Client: What is the target, and where does the antibody sit on it?

Consultant: It is an HPr family phosphocarrier protein from a Planctomycetales bacterium. The site is a largely helical surface with adjoining loops, mixing hydrophobic and charged side chains. The structures and every effect on binding discussed here are computed, with none measured.

Client: The target sequence is: MASKSGSRIVTVTNPEGLHLRPANALASLAKDFSSAVQVSHRGETVDGKSIMSLATLGAGQGVRLTIFATGEDAEEALDAIEALFADGFGENHDQTQETNQTQVGNDP

The starting Fv is: VH: EVQLVESGPALVKPTQTLTLTCSFSGFSLSTEPLLVSWIRQPPGKALEWLALIFDSGDVKYITYSSSLKTRLTISKDTSKSQVVLTMTNMDPVDTATYYCARVTIDDDGTSMPFELWGRGTLVTVSS VL: QPVLTQPPSASGTPGQRVTISCSGSSSNTRILGVSWYQQVPGTAPKLLIYGNDKRPSGVPDRFSGSKSATSASLAISGLQSEDEADYYCAAPIPTSPDFVVFGGGTKLTVL

Computed backbone of the complex, before any changes:
Amino acid sequence: MASKSGSRIVTVTNPEGLHLRPANALASLAKDFSSAVQVSHRGETVDGKSIMSLATLGAGQGVRLTIFATGEDAEEALDAIEALFADGFGENHDQTQETNQTQVGNDP
Amino acid sequence: EVQLVESGPALVKPTQTLTLTCSFSGFSLSTEPLLVSWIRQPPGKALEWLALIFDSGDVKYITYSSSLKTRLTISKDTSKSQVVLTMTNMDPVDTATYYCARVTIDDDGTSMPFELWGRGTLVTVSS
Amino acid sequence: QPVLTQPPSASGTPGQRVTISCSGSSSNTRILGVSWYQQVPGTAPKLLIYGNDKRPSGVPDRFSGSKSATSASLAISGLQSEDEADYYCAAPIPTSPDFVVFGGGTKLTVL
């Protein structure tokens, strides 16, 4: 095992929470890295590369999660995962804009 | 062995609401996680994802295509082992083969969207 | 305007290797968890590859997938006449609220 490990605290900011789409995006992003990735919620730790484990956490908007990564690319994995949460899985940008229906997919 | 069968009208008039049903066999909606999606394909064109329903018993999530979400509703009917899609205000451009499909999960926790497909049902929207 | 771009057509001769690409519409479009489908005209799509490079049971190992951060590739080695079909990629896109986005499809002709 590589000696590198780390953690980040992230907040679920998107209105519908860590539902199946964000869970799939998170698990799929984590699988791009060789490091082991774990997600901790309310004292329970699950595999961050498992869509079912993530989707069934029930983590709603405002919930804080701890992301652990261990491996050669742990820092890169944590940076990428942190950015995904900060972006609200692409759901915040659309929902924080005024109700102009013609600006679908417009990033800040 | 899980099987999915789509059913619904072959012909719908413009402005009407389409109701499609996906029936399951070999899978219990009361005891197993539900991971079902609708996808359509206009004749000669690409596949287009429409909706997904996830229900694990403890948590339930529904997601719609961002371009069509105001017209779509997906639900499950546990008593009939069915998933139902409705699409309002049908237009000739909505003419397509409509598929239901199941997301499955491999032993490593990797999603398989979409491993199981129904054979599809053609819906024509015409006066 | 599909978020995932595929060449509209590809061709090869029996026994050869063919690749089909799938890329985000811009160089910054990250794609996640790519799946690939084969569709013989008149039939439902069939899953060939999921999770970038995994094969479901029953899919021969001459079908293989690979991915970089922003693009993916399906390779078909030992091309056979029955491989003539339409091929679609699909993936979650981090900036799209949709569960997956499909590519526009590639018609593969076996010469």
């Amino acid at each position: 095992m590589a000696s590198k490990s780390g953690s980040r605290i992230v907040t679920v900011t998107n209105p519908e929470g860590l539902h199946l789409r964000p869970a799939n995006a998170l698990a799929s992003l984590a699988k791009d890295f060789s490091s082991a990735v774990q997600v901790s919620h309310r004292g329970e730790t699950v595999d961050g590369k498992s869509i079912m484990s993530l989707a069934t956490l029930g983590a709603g908007q405002g919930v804080r999660l701890t992301i652990f990564a261990t491996g050669e690319d742990a820092e890169e994995a944590l940076d990428a995962i942190e950015a995904l949460f900060a972006d609200g899985f692409g759901e915040n940008h659309d929902q924080t804009q005024e109700t102009n229906q013609t600006q679908v997919g417009n990033d800040p | 062995e899980v099987q999915l069968v789509e059913s619904g009208p072959a012909l719908v008039k413009p402005t009407q609401t389409l109701t499609l049903t996906c029936s399951f066999s070999g899978f219990s909606l009361s005891t197993e996680p539900l991971l079902v999606s609708w996808i359509r394909q206009p004749p000669g064109k690409a596949l287009e994802w429409l909706a997904l329903i996830f229900d694990s018993g403890d948590v339930k999530y529904i997601t719609y295509s961002s371009s069509l979400k105001t017209r779509l509703t997906i639900s499950k009917d546990t008593s009939k082992s069915q998933v139902v899609l409705t699409m309002t205000n049908m237009d000739p451009v909505d003419t397509a083969t409509y598929y239901c499909a199941r997301v499955t999960i491999d032993d490593d926790g990797t999603s398989m969207p979409f491993e199981l497909w129904g054979r599809g049902t053609l819906v024509t929207v015409s006066s | 305007q599909p978020v995932l771009t595929q060449p509209p057509s590809a061709s090869g001769t029996p026994g050869q290797r063919v690749t089909i690409s799938c890329s985000g519409s811009s160089s910054n479009t990250r794609i996640l968890g790519v799946s690939w489908y084969q569709q013989v005209p008149g039939t439902a799509p069939k899953l060939l590859i999921y999770g970038n490079d995994k094969r479901p049971s029953g899919v021969p190992d001459r079908f293989s997938g690979s991915k970089s951060a922003t693009s993916a590739s399906l390779a078909i080695s030992g091309l056979q006449s029955e491989d003539e079909a339409d091929y679609y990629c699909a993936a979650p896109i981090p900036t799209s609220p949709d569960f997956v986005v499909f590519g526009g499809g590639t018609k593969l002709t076996v010469l």

Consultant: Numbering runs sequentially along each chain. Binder residues carry VH or VL; unlabelled residues are the target's.

Client: What happens in the first round, with VH F54L/I105L?

Consultant: VH F54 in CDR-H2 lies against L20, M52 and A55, and VH I105 in CDR-H3 against I51 and M52. Predicted affinity decreases sharply. VH L54 keeps only L20, VH L105 only M52, and CDR-H3 loses hydrogen bonds to I51 and N24. Leucine probably fits this hydrophobic patch less well, though the two substitutions cannot be separated.

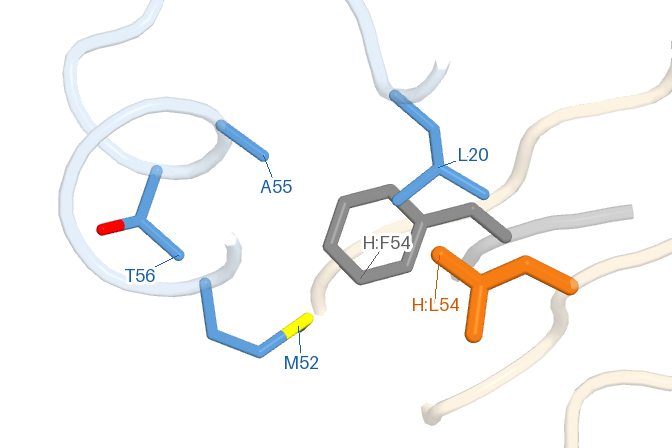
VH F54L beside target L20, M52, A55 and T56, with the old side chain gray, the new orange and target residues blue. These views use one predicted model apiece and draw its polar contacts as dashes; the text counts only contacts that most of the models share.

Client: What about VH V59L?

Consultant: VH V59, in CDR-H2, rests on T56. The design ranks higher and becomes the template. Leucine covers both A55 and T56, and in the shifted pose VH Y61 meets R21. The longer side chain seems to reach more nonpolar surface.

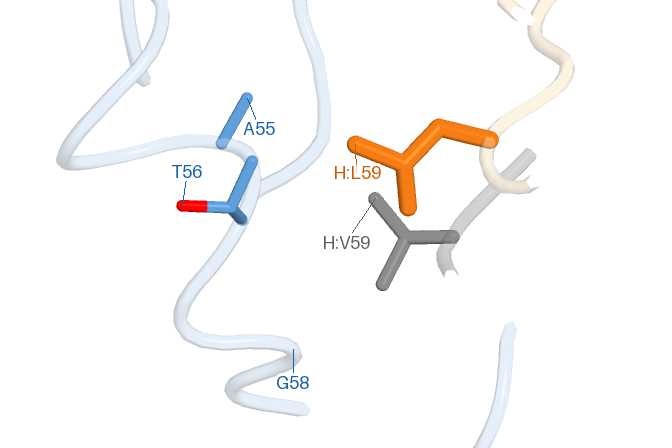
VH V59L with target A55, T56 and G58.

Client: And VL P94L?

Consultant: VL P94 in CDR-L3 shares a backbone hydrogen bond with G90. This is a poorer predicted binder, so the template stays. Leucine only grazes R21, L84 and G90, apparently giving up the bond without gaining firm packing.

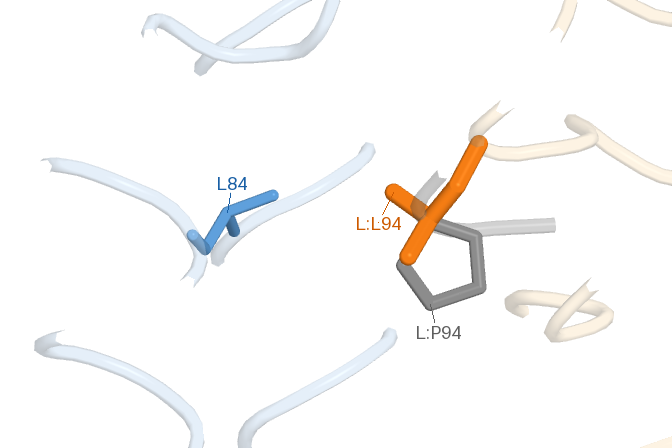
VL P94L near target L84.

Client: How does VH P33V fare?

Consultant: VH P33 in CDR-H1 has no lasting contact with the target. The ranking is essentially unchanged, and the substitution is dropped. Valine makes no steady contact either. Elsewhere, a new hydrogen bond from VH Y61 to E16 may offset lost contacts with R21 and N24.

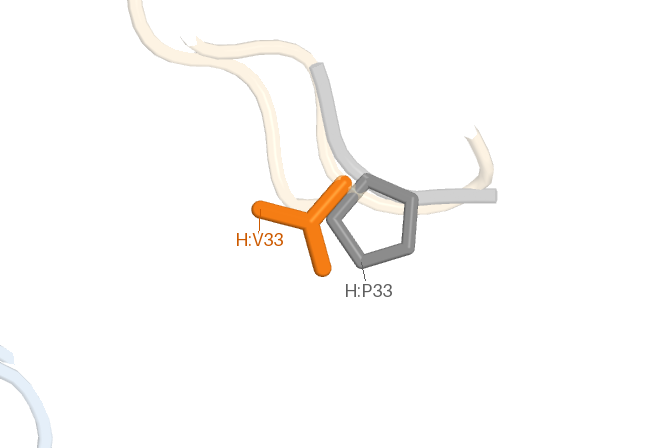
VH P33V, with no target residue near enough to draw.

Client: What does VL P92L/P94L do?

Consultant: Both are in CDR-L3, where VL P92 brushes N24 and VL P94 has its bond to G90. Predicted affinity increases, making this the template. The pose shifts, with VL L92 against R21, N24 and A25, and VL L94 against L84 and F89. The VL D98 backbone also gains a hydrogen bond to R21. Since VL P94L alone ranks lower, VL P92L makes the difference, perhaps by letting the loop seat both leucines. It is not tried by itself.

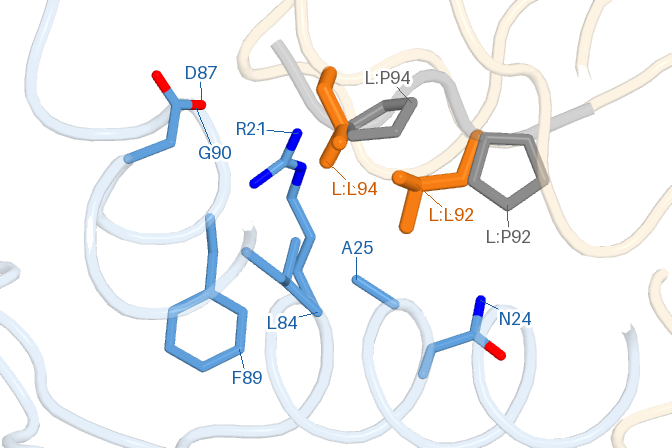
VL P92L/P94L with target R21, N24, A25, L84, D87, F89 and G90.

Client: What about VH L35R/T110G?

Consultant: VH L35 in CDR-H1 now only skims L20, while VH T110 in CDR-H3 hydrogen-bonds to K31 and lies against it. The pair ranks far lower and is discarded. The antibody takes a different pose, with arginine forming a salt bridge to E44 and contacting T56, and glycine just reaching S53. A charge beside hydrophobic L20, the loss of threonine's grip, or both could be responsible.

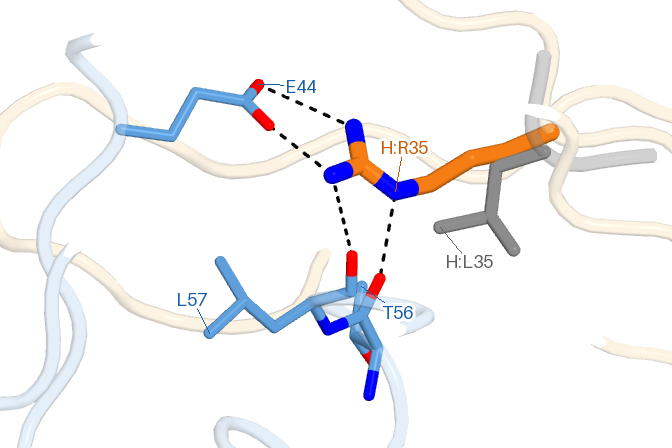
VH L35R with target E44, T56 and L57, the old binder overlaid on the new pose.

Client: And VH L35I?

Consultant: Again the starting point is a leucine at the edge of L20. Predicted affinity holds level, and the template stands. Isoleucine touches L20 just as lightly, as might be expected of a similar hydrophobic side chain.

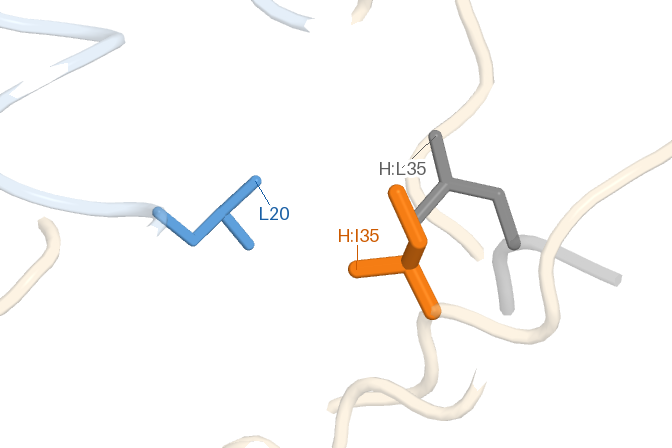
VH L35I near target L20.

Client: What comes of VH P113F?

Consultant: VH P113 in CDR-H3 makes no steady target contact. The result is a better predicted binder, and it becomes the template. Phenylalanine makes none either, but its neighbours rearrange: VH M112 settles onto L20 and N24, VH T110 reaches K49, and VH S111 lets go of N24 and I51. The benefit is probably indirect, through the shape of the loop.

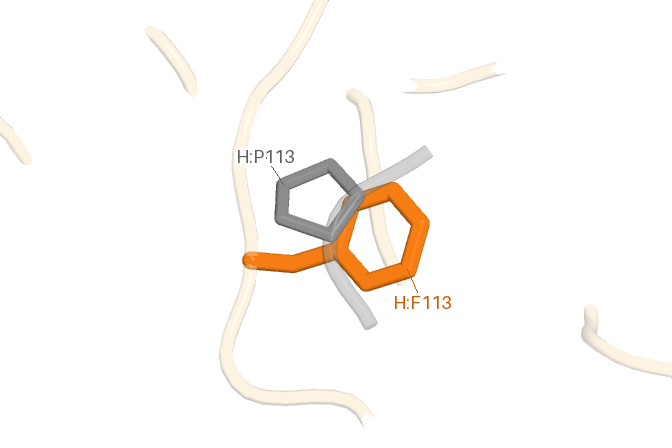
VH P113F, with no target residue within drawing range.

Client: How about VH Y61N?

Consultant: VH Y61 in CDR-H2 hydrogen-bonds to H19 and lies against H19 and L20. Predicted affinity decreases, so tyrosine stays. Asparagine keeps those contacts, leaving no local explanation. The pose does shift, costing VL contacts with R21, A25 and K31.

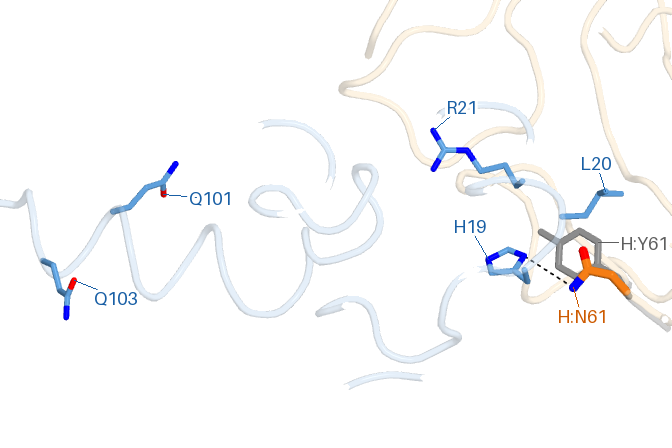
VH Y61N with target H19, L20, R21, Q101 and Q103.

Client: What does VL L92S give?

Consultant: VL L92 is nestled against R21, N24 and A25. The variant ranks lower and is set aside. Serine scarcely reaches N24, and CDR-L3 also loses the VL D98 bond to R21 and the VL F99 contact with L20. A larger nonpolar side chain here likely helps seat the whole loop.

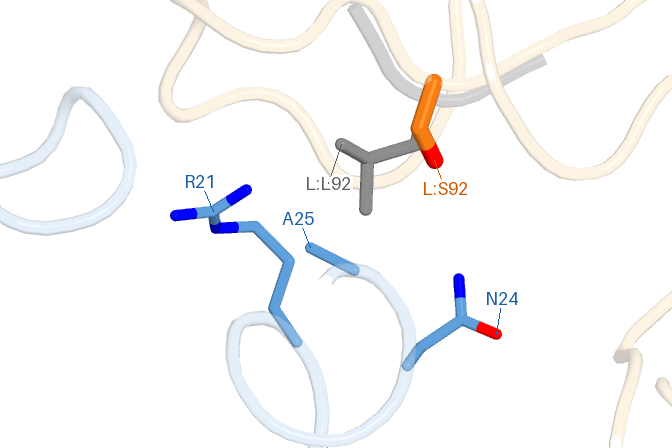
VL L92S with target R21, N24 and A25.

Client: And VL S96V?

Consultant: VL S96 in CDR-L3 hydrogen-bonds to R21 through its backbone. The ranking barely moves, and serine is kept. Valine makes the same bond, which suggests the side chain matters little.

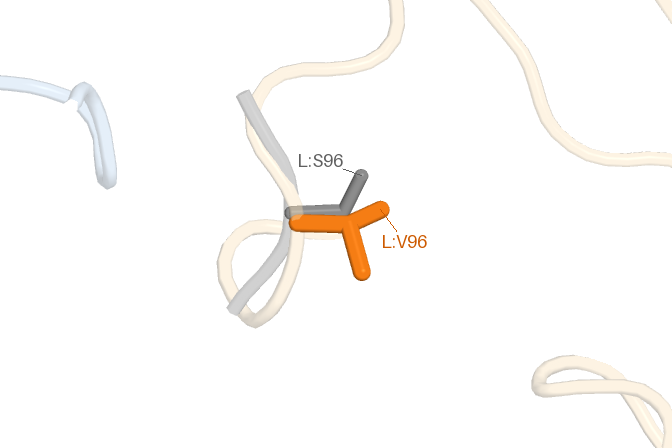
VL S96V, with no target residue close enough to show.

Client: What happens with VH T110W?

Consultant: VH T110 hydrogen-bonds to K31 and rests against K31 and K49. This is a comparable predicted binder, so the template is retained. Tryptophan lies on S28 and K31, with a backbone hydrogen bond to S28. The VL G51 backbone bond to K31 disappears, but so does the close approach of like charges between VL K54 and K31. Gains and losses seem to cancel.

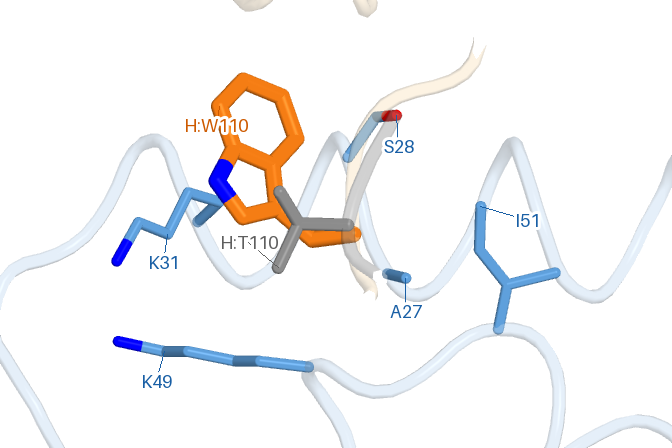
VH T110W with target A27, S28, K31, K49 and I51.

Client: What about VH Y61S with VL S96Q?

Consultant: VH Y61 engages H19 and L20, and the VL S96 backbone holds R21. Predicted affinity stays about the same, and neither substitution is adopted. Serine keeps the hydrogen bond to H19 without the packing, and glutamine keeps the backbone bond. So the tyrosine ring is dispensable, at least in this pairing. The contacts do not explain why this fares better than VH Y61N.

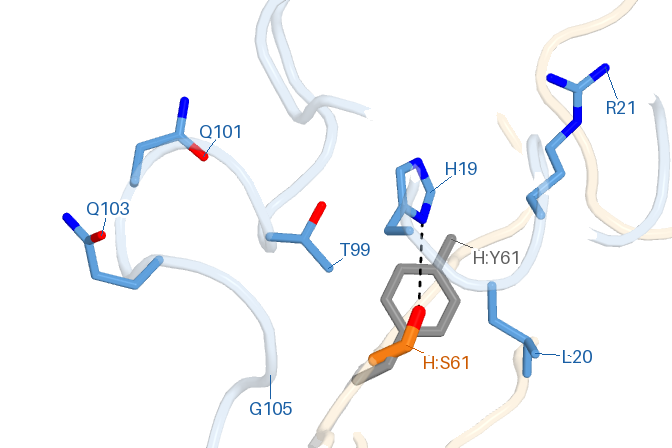
VH Y61S with target H19, L20, R21, T99, Q101, Q103 and G105.

Client: How does VH L52Y with VL D98N do?

Consultant: VH L52 in CDR-H2 lightly touches L20, and VL D98 in CDR-L3 bonds to R21 through its backbone. This is a much poorer predicted binder, and the template stays. Tyrosine merely grazes T56 and asparagine L20. The VL D98 bond is gone, as is the hold of VH T110 on K31. Added bulk near L20 or a lost negative charge near R21 could unsettle the pose, but neither is isolated.

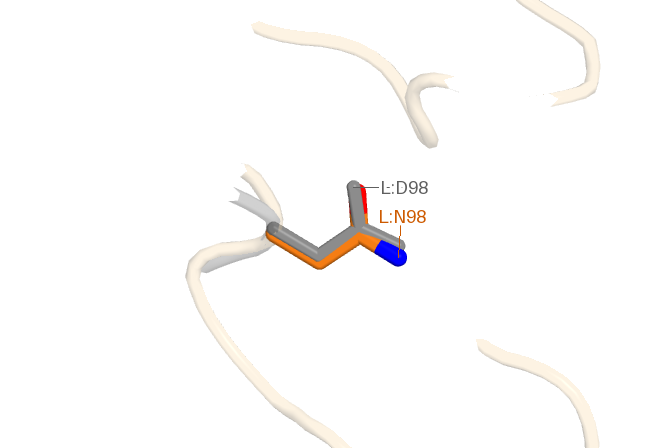
VL D98N, the old binder overlaid on the new pose, with no target residue near enough to draw.

Client: And VH Y61L?

Consultant: The tyrosine offers both a hydrogen bond to H19 and packing on H19 and L20. The design ranks lower and is not kept. Leucine retains the packing but lacks the bond, and the shifted pose parts VH L59 from A55 and VL L92 from R21. The missing bond may contribute, although asparagine keeps it and also ranks lower.

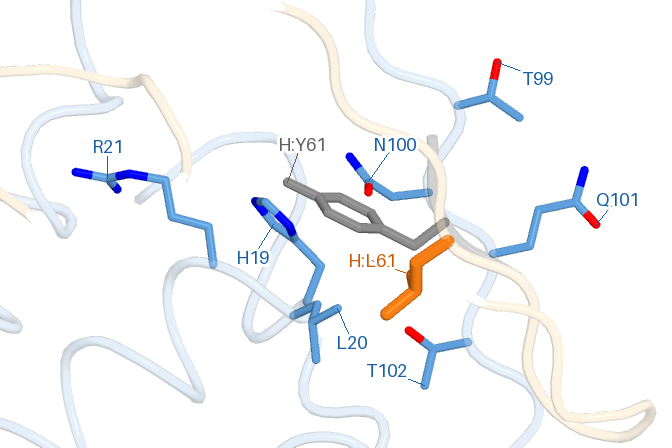
VH Y61L with target H19, L20, R21, T99, N100, Q101 and T102.

Client: Which design is best overall?

Consultant: The one carrying VH V59L/P113F and VL P92L/P94L. It ranks far higher than the start, with a confidently predicted interface.

Its sequence is: VH: EVQLVESGPALVKPTQTLTLTCSFSGFSLSTEPLLVSWIRQPPGKALEWLALIFDSGDLKYITYSSSLKTRLTISKDTSKSQVVLTMTNMDPVDTATYYCARVTIDDDGTSMFFELWGRGTLVTVSS VL: QPVLTQPPSASGTPGQRVTISCSGSSSNTRILGVSWYQQVPGTAPKLLIYGNDKRPSGVPDRFSGSKSATSASLAISGLQSEDEADYYCAALILTSPDFVVFGGGTKLTVL

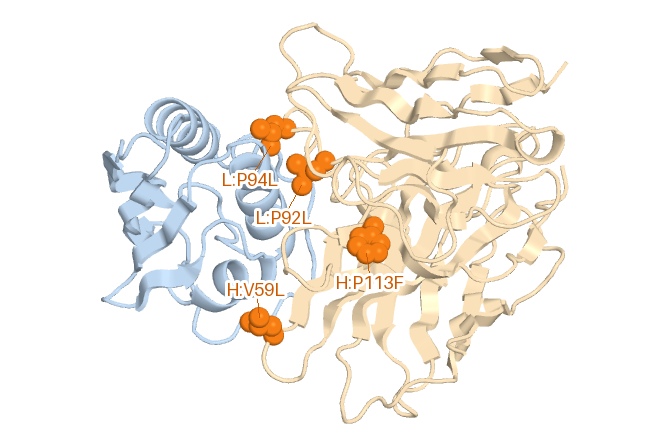
The final complex, target pale blue and binder pale orange, with side chains that differ from the start as orange spheres.

Client: So what does this target want from a binder?

Consultant: The predictions favor hydrophobic cover for L20, I51, M52, A55 and T56, supplied by VH F54, L59, I105 and M112, with VH F113 apparently helping indirectly. They favor leucines together at VL 92 and 94, one against R21, N24 and A25, the other against L84 and F89.

Polar contacts surround that packing. The CDR-L3 backbone holds R21, VH Y61 bonds to H19, VH T110 bonds to K31, and VL R30 and K67 form salt bridges with D32, though those bridges are never varied. VH 33, VH 110 and VL 96 tolerate the single substitutions tried, as VH 35 does isoleucine.

The predictions argue against serine at VL 92, VL P94L on its own, and asparagine or leucine at VH 61. The steepest predicted losses come from VH F54L/I105L, VH L35R/T110G and VH L52Y with VL D98N. Each alters a residue beside L20, so that area calls for care, even though the partner substitution may share the blame.